# Changing a minibinder against ArsD

The target is the bacterial arsenical resistance operon transcriptional repressor ArsD.

Target sequence: MSETNSMIRLYYMPQSFPCGPGSSCCGPVGQSEEELREYVVQLESSLPGVKIQPIDMSQKLNLGRDLPAIKLLNTFGAAACPIFVLGGDVVSMGPPSIPELAHLLQERLAGAGTRSGEAVKA

Starting minibinder: SPELEREFDRLMEEAKEDMPAEQLQSMRDIFKAFKNAGPGGDYLMRQILRLMRRELREKRRERRLRQNN

This is the structural model for those sequences.
Amino acid sequence: MSETNSMIRLYYMPQSFPCGPGSSCCGPVGQSEEELREYVVQLESSLPGVKIQPIDMSQKLNLGRDLPAIKLLNTFGAAACPIFVLGGDVVSMGPPSIPELAHLLQERLAGAGTRSGEAVKA
Amino acid sequence: SPELEREFDRLMEEAKEDMPAEQLQSMRDIFKAFKNAGPGGDYLMRQILRLMRRELREKRRERRLRQNN
């Protein structure tokens, strides 16, 4: 039995400072390693059977797999990150709170798990 | 939700002078996709509106700075 089909891709831009470090003009964009680790640890802890795969959008991307995230990045820029995608469908964009994102994912996963078998509702 | 769609249309009209038509069309396509996304669609539409407001504010700030120079 495979429950690992609940792979969630976390698309991010590595943190940068477009106005320079310490500028009050604009803050950093993208995500630090600590922010990404917190998302992964907290979400996997809250959602049994979920795996978070971080994907660095500054590196090479797969146009078939990553197209939804690429469109968001091209349209809204790095402010759209982090982008969470489940099964090709965008679940979240922009920095969500972890409780809110966990709730959104639980609703998506509960819907997917109700075919032919009983599923835990969120 | 009708409120989110009305706000989206309002922001699109406001942004006509500040954003390229291609960017505006992409925003409309993405908004429509999220409207039809099922569970969590309203959350995603709200995030689009938040990002649009951010983008519009930044474009207007840049325009004002250019006009003052």
């Amino acid at each position: 039995m495979s429950e690992t089909n609940s792979m969630i891709r976390l698309y991010y831009m590595p943190q940068s400072f477009p106005c320079g470090p310490g500028s009050s003009c604009c803050g950093p964009v993208g995500q630090s390693e600590e922010e990404l680790r917190e998302y992964v640890v907290q979400l996997e802890s809250s959602l049994p059977g979920v795996k978070i795969q971080p994907i660095d959008m500054s590196q090479k991307l797969n146009l078939g797999r990553d197209l939804p995230a690429i469109k968001l990045l091209n349209t809204f820029g790095a402010a759209a990150c982090p982008i969470f995608v489940l099964g090709g469908d965008v679940v979240s964009m922009g920095p969500p709170s972890i409780p809110e994102l966990a709730h959104l994912l639980q609703e998506r996963l509960a819907g997917a798990g109700t075919r032919s078998g009983e599923a835990v509702k969120a | 939700s009708p409120e989110l769609e009305r706000e989206f249309d309002r922001l699109m009209e406001e942004a006509k002078e500040d954003m390229p038509a291609e960017q505006l069309q992409s925003m409309r396509d993405i908004f429509k996709a999220f409207k039809n996304a099922g569970p969590g669609g309203d959350y995603l539409m709200r995030q689009i509106l938040r990002l649009m407001r951010r983008e519009l504010r930044e474009k207007r700030r840049e325009r004002r700075l250019r006009q003052n120079n």

All structures and binding outcomes described here came from computational prediction, and none was measured.

## A37R and Y43F

In the binder's second helix, Ala37 grazed the target's Arg108; in its third, Tyr43 hydrogen-bonded to the target's Ser92 and touched Glu100 and Leu104. Together, A37R and Y43F were predicted to boost binding, and this mutant became the running best.

Arg37 met the target's Asp89 and hydrogen-bonded to the Val90 backbone, despite Arg108's like charge nearby. Phe43 lost the hydrogen bond but reached the target's Leu101. Binder Arg46 also gained a salt bridge to target Glu100, and binder Gln47 a hydrogen bond to Ser92. Either change could have been responsible.

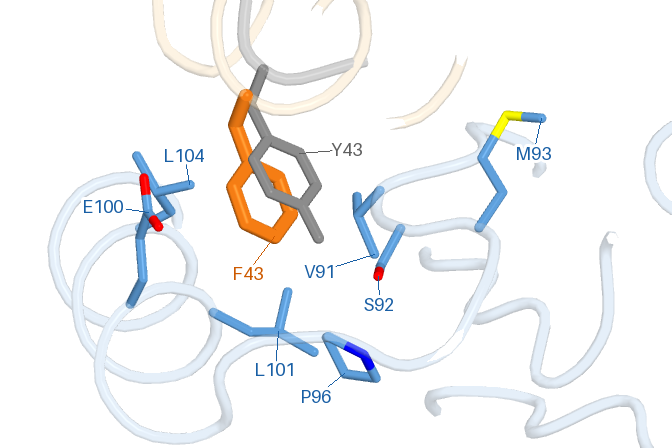
Y43F near the target's Ser92, Glu100, Leu101 and Leu104, with the old side chain gray, the new one orange and target residues blue. Dashes in these pictures mark polar contacts in a single prediction; the text goes by what most predictions agree on, which may be fewer bonds.

## Q47W

The binder's Gln47 hydrogen-bonded to the target's Ser92 and Met93 backbone. Q47W was predicted to be harmful. Tryptophan lay against the target's Met93 and Gly94 without either bond, and the Arg46 salt bridge disappeared. This strand edge probably suited a flexible polar partner.

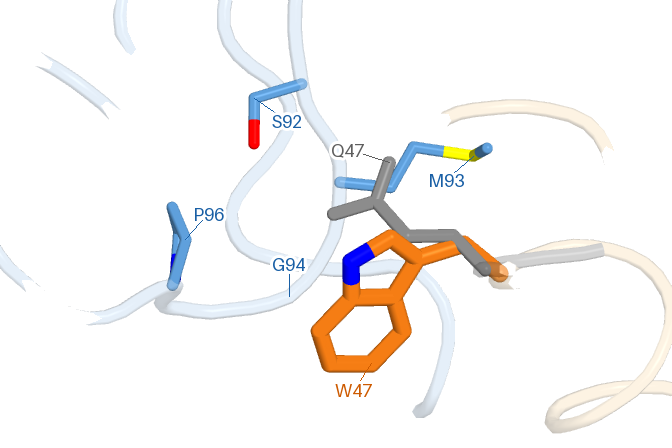
Q47W beside the target's Ser92, Met93 and Gly94.

## E55D

Glu55, in the binder's third helix, had no lasting target contact. E55D was predicted to be harmless, but no improvement, and was set aside. Aspartate kept the charge and likewise stayed clear of the target.

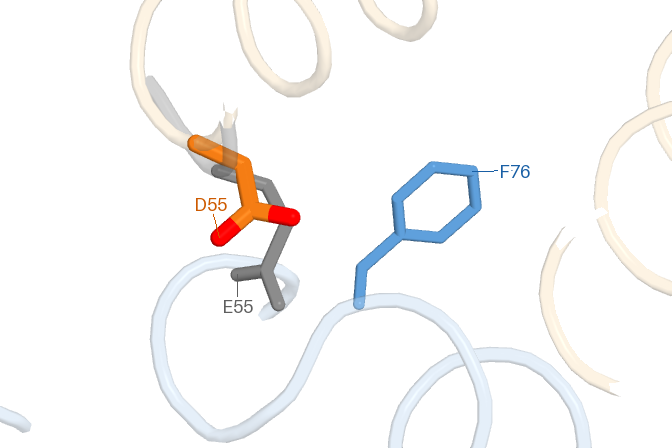
E55D with the target's Phe76.

## L44F and R50K

The binder's Leu44 rested on the target's Val90, Val91 and Ser92, while its Arg50 hydrogen-bonded to the Pro95 backbone. Predicted binding diminished sharply with L44F and R50K. Phe44 touched the target's Val91 and Leu104 instead, and Lys50 lost contact. Poorer fit, the missing bond or both could have been responsible.

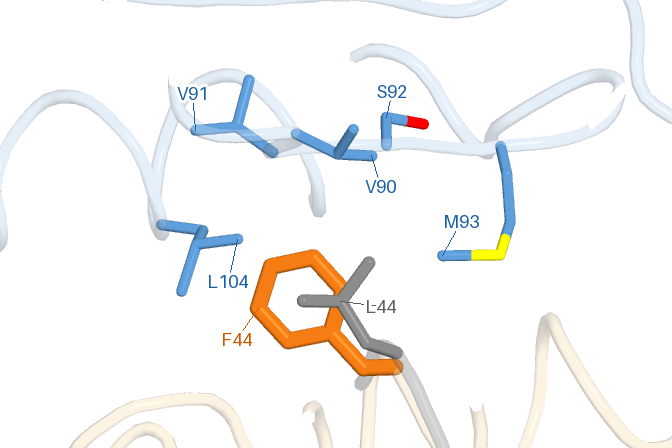
L44F near the target's Val90, Val91, Ser92 and Leu104.

## I48K

The binder's Ile48, in the third helix, leaned against the target's Phe76. I48K was predicted to be very harmful, and the mutant could not be placed reliably on the target. A charge beside this hydrophobic patch may have been costly in this setting.

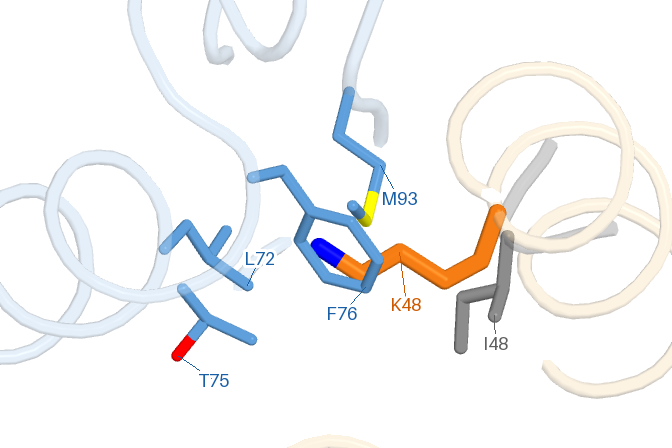
I48K laid onto the earlier design's pose, near the target's Phe76 and Met93.

## F34D and I48K

I48K returned alongside F34D, which replaced a binder ring touching the target's Val90 and Met93. The pair was predicted to be roughly harmless, though it was not kept. Asp34 made no stable contact, and Lys48 lay against the target's Met93. The contacts did not explain why lysine was now tolerated.

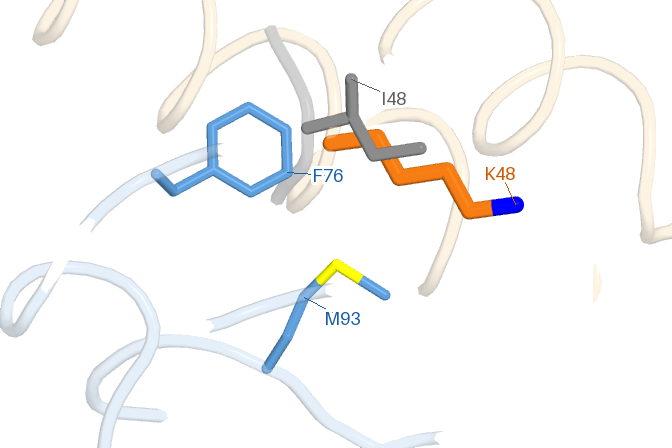
I48K beside the target's Phe76 and Met93.

## I30S and Q47T

The binder's Ile30 touched the target's helical Leu72 and Thr75, and its Gln47 bonded to Ser92 and Met93. Combining I30S and Q47T was predicted to diminish binding. Ser30 only skimmed the target, while Thr47 touched Met93 without hydrogen bonds. Both side chains may have been too short.

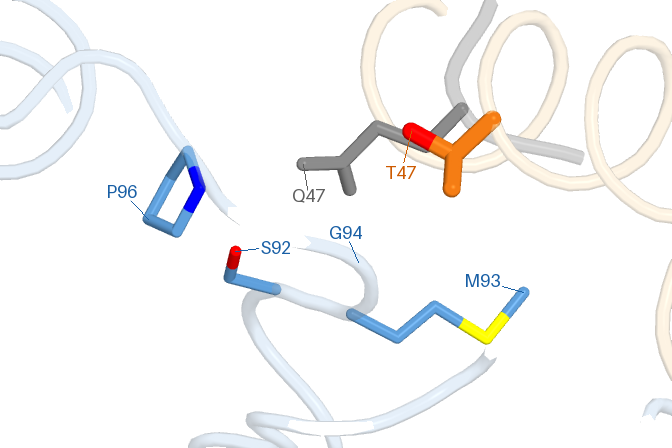
Q47T near the target's Ser92 and Met93.

## R54H and E58R

Further along the binder's third helix, Arg54 touched the target's Ala79, and Glu58 had no steady partner. R54H with E58R was predicted to be helpful, making this mutant the running best. His54 still touched Ala79 and Arg58 found no partner, so contacts explained neither the gain nor which change supplied it.

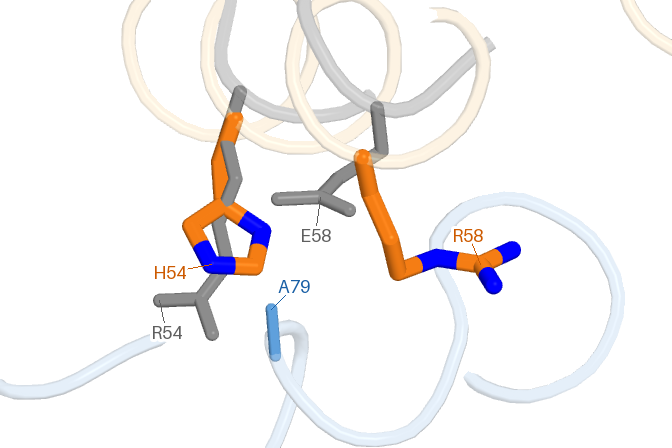
R54H and E58R with the target's Ala79.

## G40V

Gly40, in a binder loop, lightly brushed the target's Leu104. The prediction for G40V was diminished binding. Valine reached the target's Val91, but the binder's Arg37 lost its backbone hydrogen bond. The loop may have needed glycine's small size or flexibility.

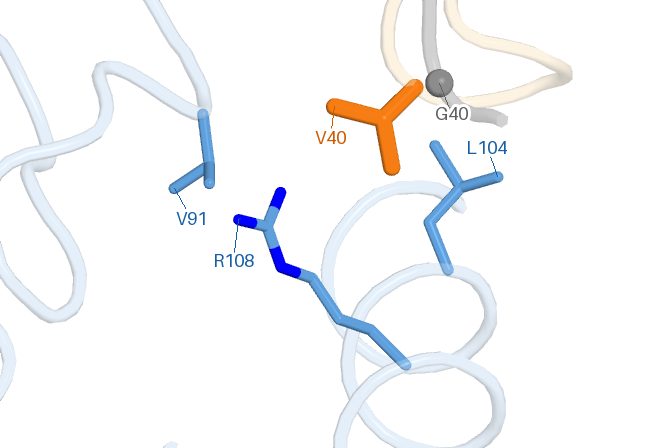
G40V near the target's Val91, Leu104 and Arg108.

## R37G

The binder's Arg37 touched the target's Asp89 and bonded to the Val90 backbone. R37G was predicted to be harmful. Glycine made neither contact, suggesting that arginine contributed, although glycine can also destabilize a helix.

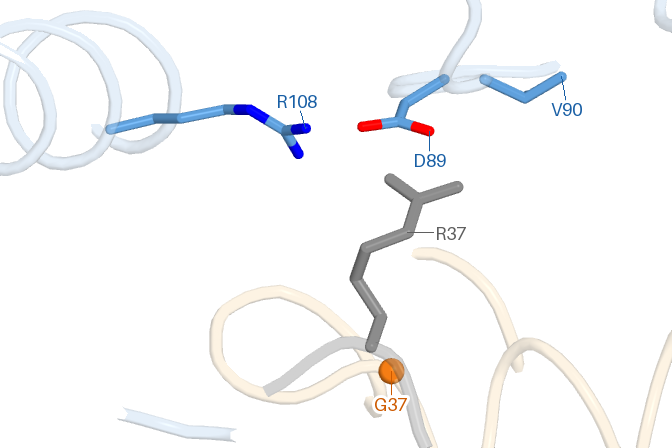
R37G with the target's Asp89, Val90 and Arg108.

## F43A and R46K

The binder's Phe43 covered the target's Ser92, Glu100, Leu101 and Leu104, and its Arg46 paired with Glu100. F43A with R46K was predicted to diminish binding severely. Ala43 only grazed Leu104, and Lys46 formed no salt bridge despite its charge. Uncovering this patch plausibly hurt, though the changes were not separated.

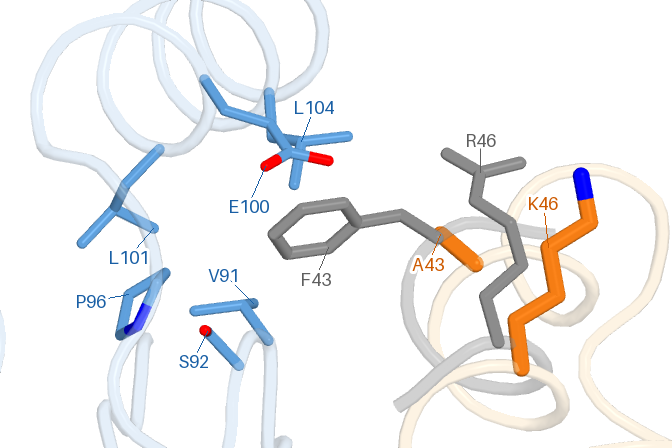
F43A and R46K near the target's Ser92, Glu100, Leu101 and Leu104.

## P2R

Pro2, in the binder's first helix, lay away from the target. P2R left predicted binding about the same and was not adopted. Arginine made no lasting contact either, presumably being too distant to matter.

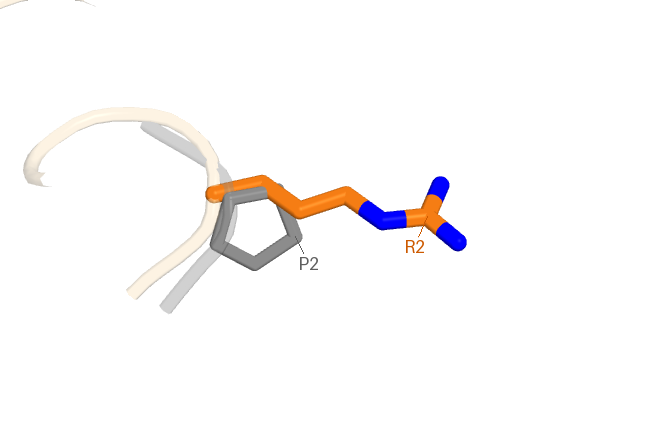
P2R, with no target residue close enough to be drawn.

## I48V

In the running best, Ile48 touched the target's Phe76 and Met93. I48V was predicted to boost binding and was carried forward. Valine kept only the Met93 contact. A smaller hydrophobic side chain perhaps eased crowding, though the contacts alone did not account for the gain.

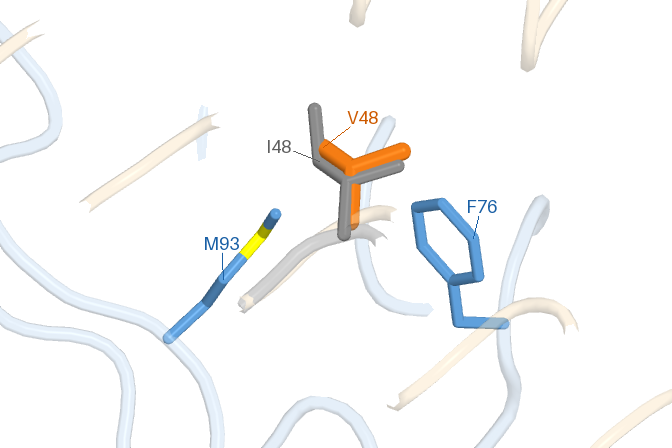
I48V beside the target's Phe76 and Met93.

## I30F and R46N

The binder's Ile30 lay against the target's Leu72, Thr75 and Phe76, while its Arg46 paired with Glu100. I30F and R46N were predicted to be harmless overall, and the running best stood. Phe30 traded the target's Phe76 for Lys71, and Asn46 lost contact. Either the salt bridge was dispensable or the larger ring compensated.

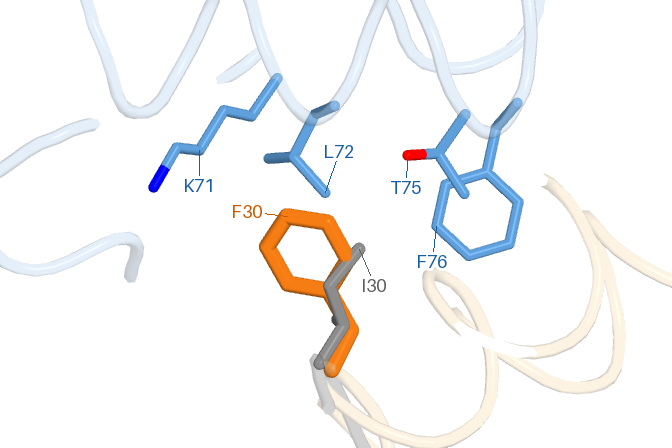
I30F near the target's Lys71, Leu72, Thr75 and Phe76.

## F43L and L51H

The binder's Phe43 covered the patch around the target's Leu104, and its Leu51 nestled among Phe76, Ala79, Ala80 and Met93. F43L plus L51H was predicted to be very harmful. Leu43 retained only the target's Glu100 and His51 only Phe76, while binder residues 34 and 48 lost Met93. Hydrophobic packing probably suffered at both sites.

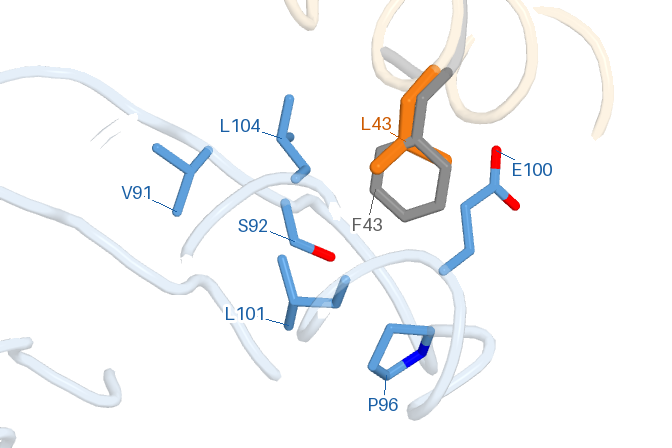
F43L near the target's Glu100, Leu101 and Leu104.

## D18Y and R37M

Asp18, in a binder loop, had no steady contact, whereas Arg37 engaged the target's Asp89 and Val90. With D18Y and R37M, predicted binding diminished. Tyr18 found no partner, and Met37 merely brushed the target's Val90 and Arg108. Methionine's inability to donate a side-chain hydrogen bond was a plausible cause.

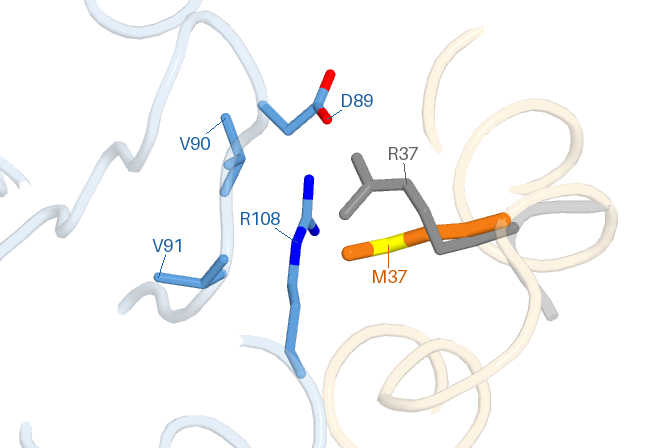
R37M near the target's Asp89, Val90 and Arg108.

## F43R

The binder's Phe43 ring spanned the target's Ser92, Glu100, Leu101 and Leu104. F43R was predicted to be harmless, but was not retained. Arg43 still touched Leu104 and took over the Glu100 salt bridge from binder Arg46. Charge pairing may have offset the reduced packing.

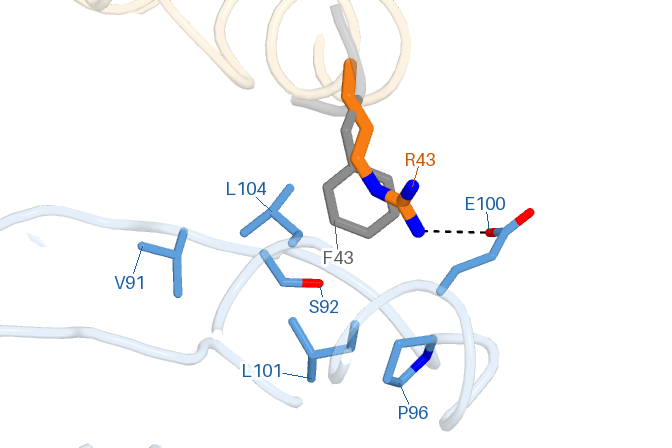
F43R near the target's Glu100, Leu101 and Leu104.

## S26G and R37M

The binder's Ser26 hydrogen-bonded to the target's Thr75, and its Arg37 to the Val90 backbone. S26G with R37M was predicted to be harmful. Both bonds vanished, as did those of binder Gln47. The recurring decline on replacing Arg37 suggested that it mattered, leaving the share of S26G uncertain.

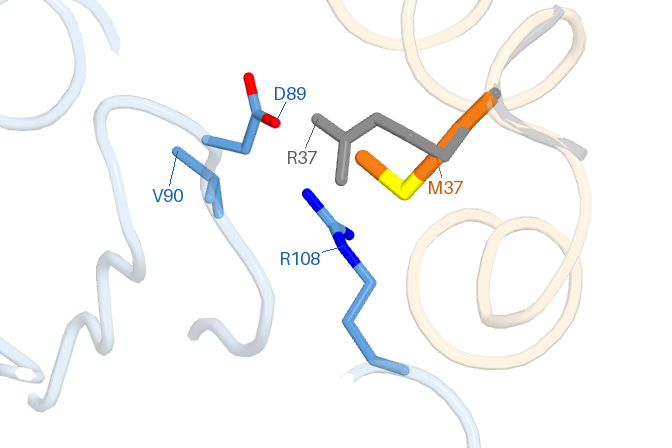
R37M with the target's Asp89, Val90 and Arg108.

## What the predictions favor against ArsD

The best design overall carried A37R, Y43F, I48V, R54H and E58R. It was predicted to bind far better than the start, with a confidently modelled interface.

Final minibinder: SPELEREFDRLMEEAKEDMPAEQLQSMRDIFKAFKNRGPGGDFLMRQVLRLMRHELRRKRRERRLRQNN

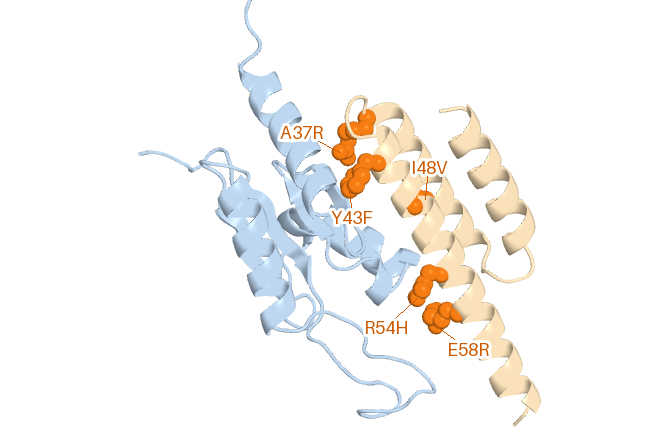
The whole final complex, with the target pale blue, the binder pale orange and side chains that differ from the start as orange spheres.

The predictions favor hydrophobic cover for the target's Leu72, Phe76, Val90 and Met93, supplied by binder Met27, Ile30, Phe34, Leu44, Val48 and Leu51. Valine is preferred at binder position 48. At position 43, phenylalanine covers the target's Leu101 and Leu104, with arginine a comparable alternative that pairs with Glu100.

They also favor long polar side chains along the target's strand: binder Arg37 for the Val90 backbone, and Gln47 for Ser92 and Met93. Binder Gln23 and Ser26 bond to target Thr75, and Arg50 to Pro95, though none was tested alone. His54 and Arg58 are favored as a pair, for unclear reasons.

The predictions argue against replacing the binder's Arg37 with glycine or methionine, putting tryptophan at 47 or valine at 40, and introducing lysine alone at 48. Smaller side chains at 43, histidine at 51, and phenylalanine at 44 or lysine at 50 also look risky, though each was tried only alongside another change.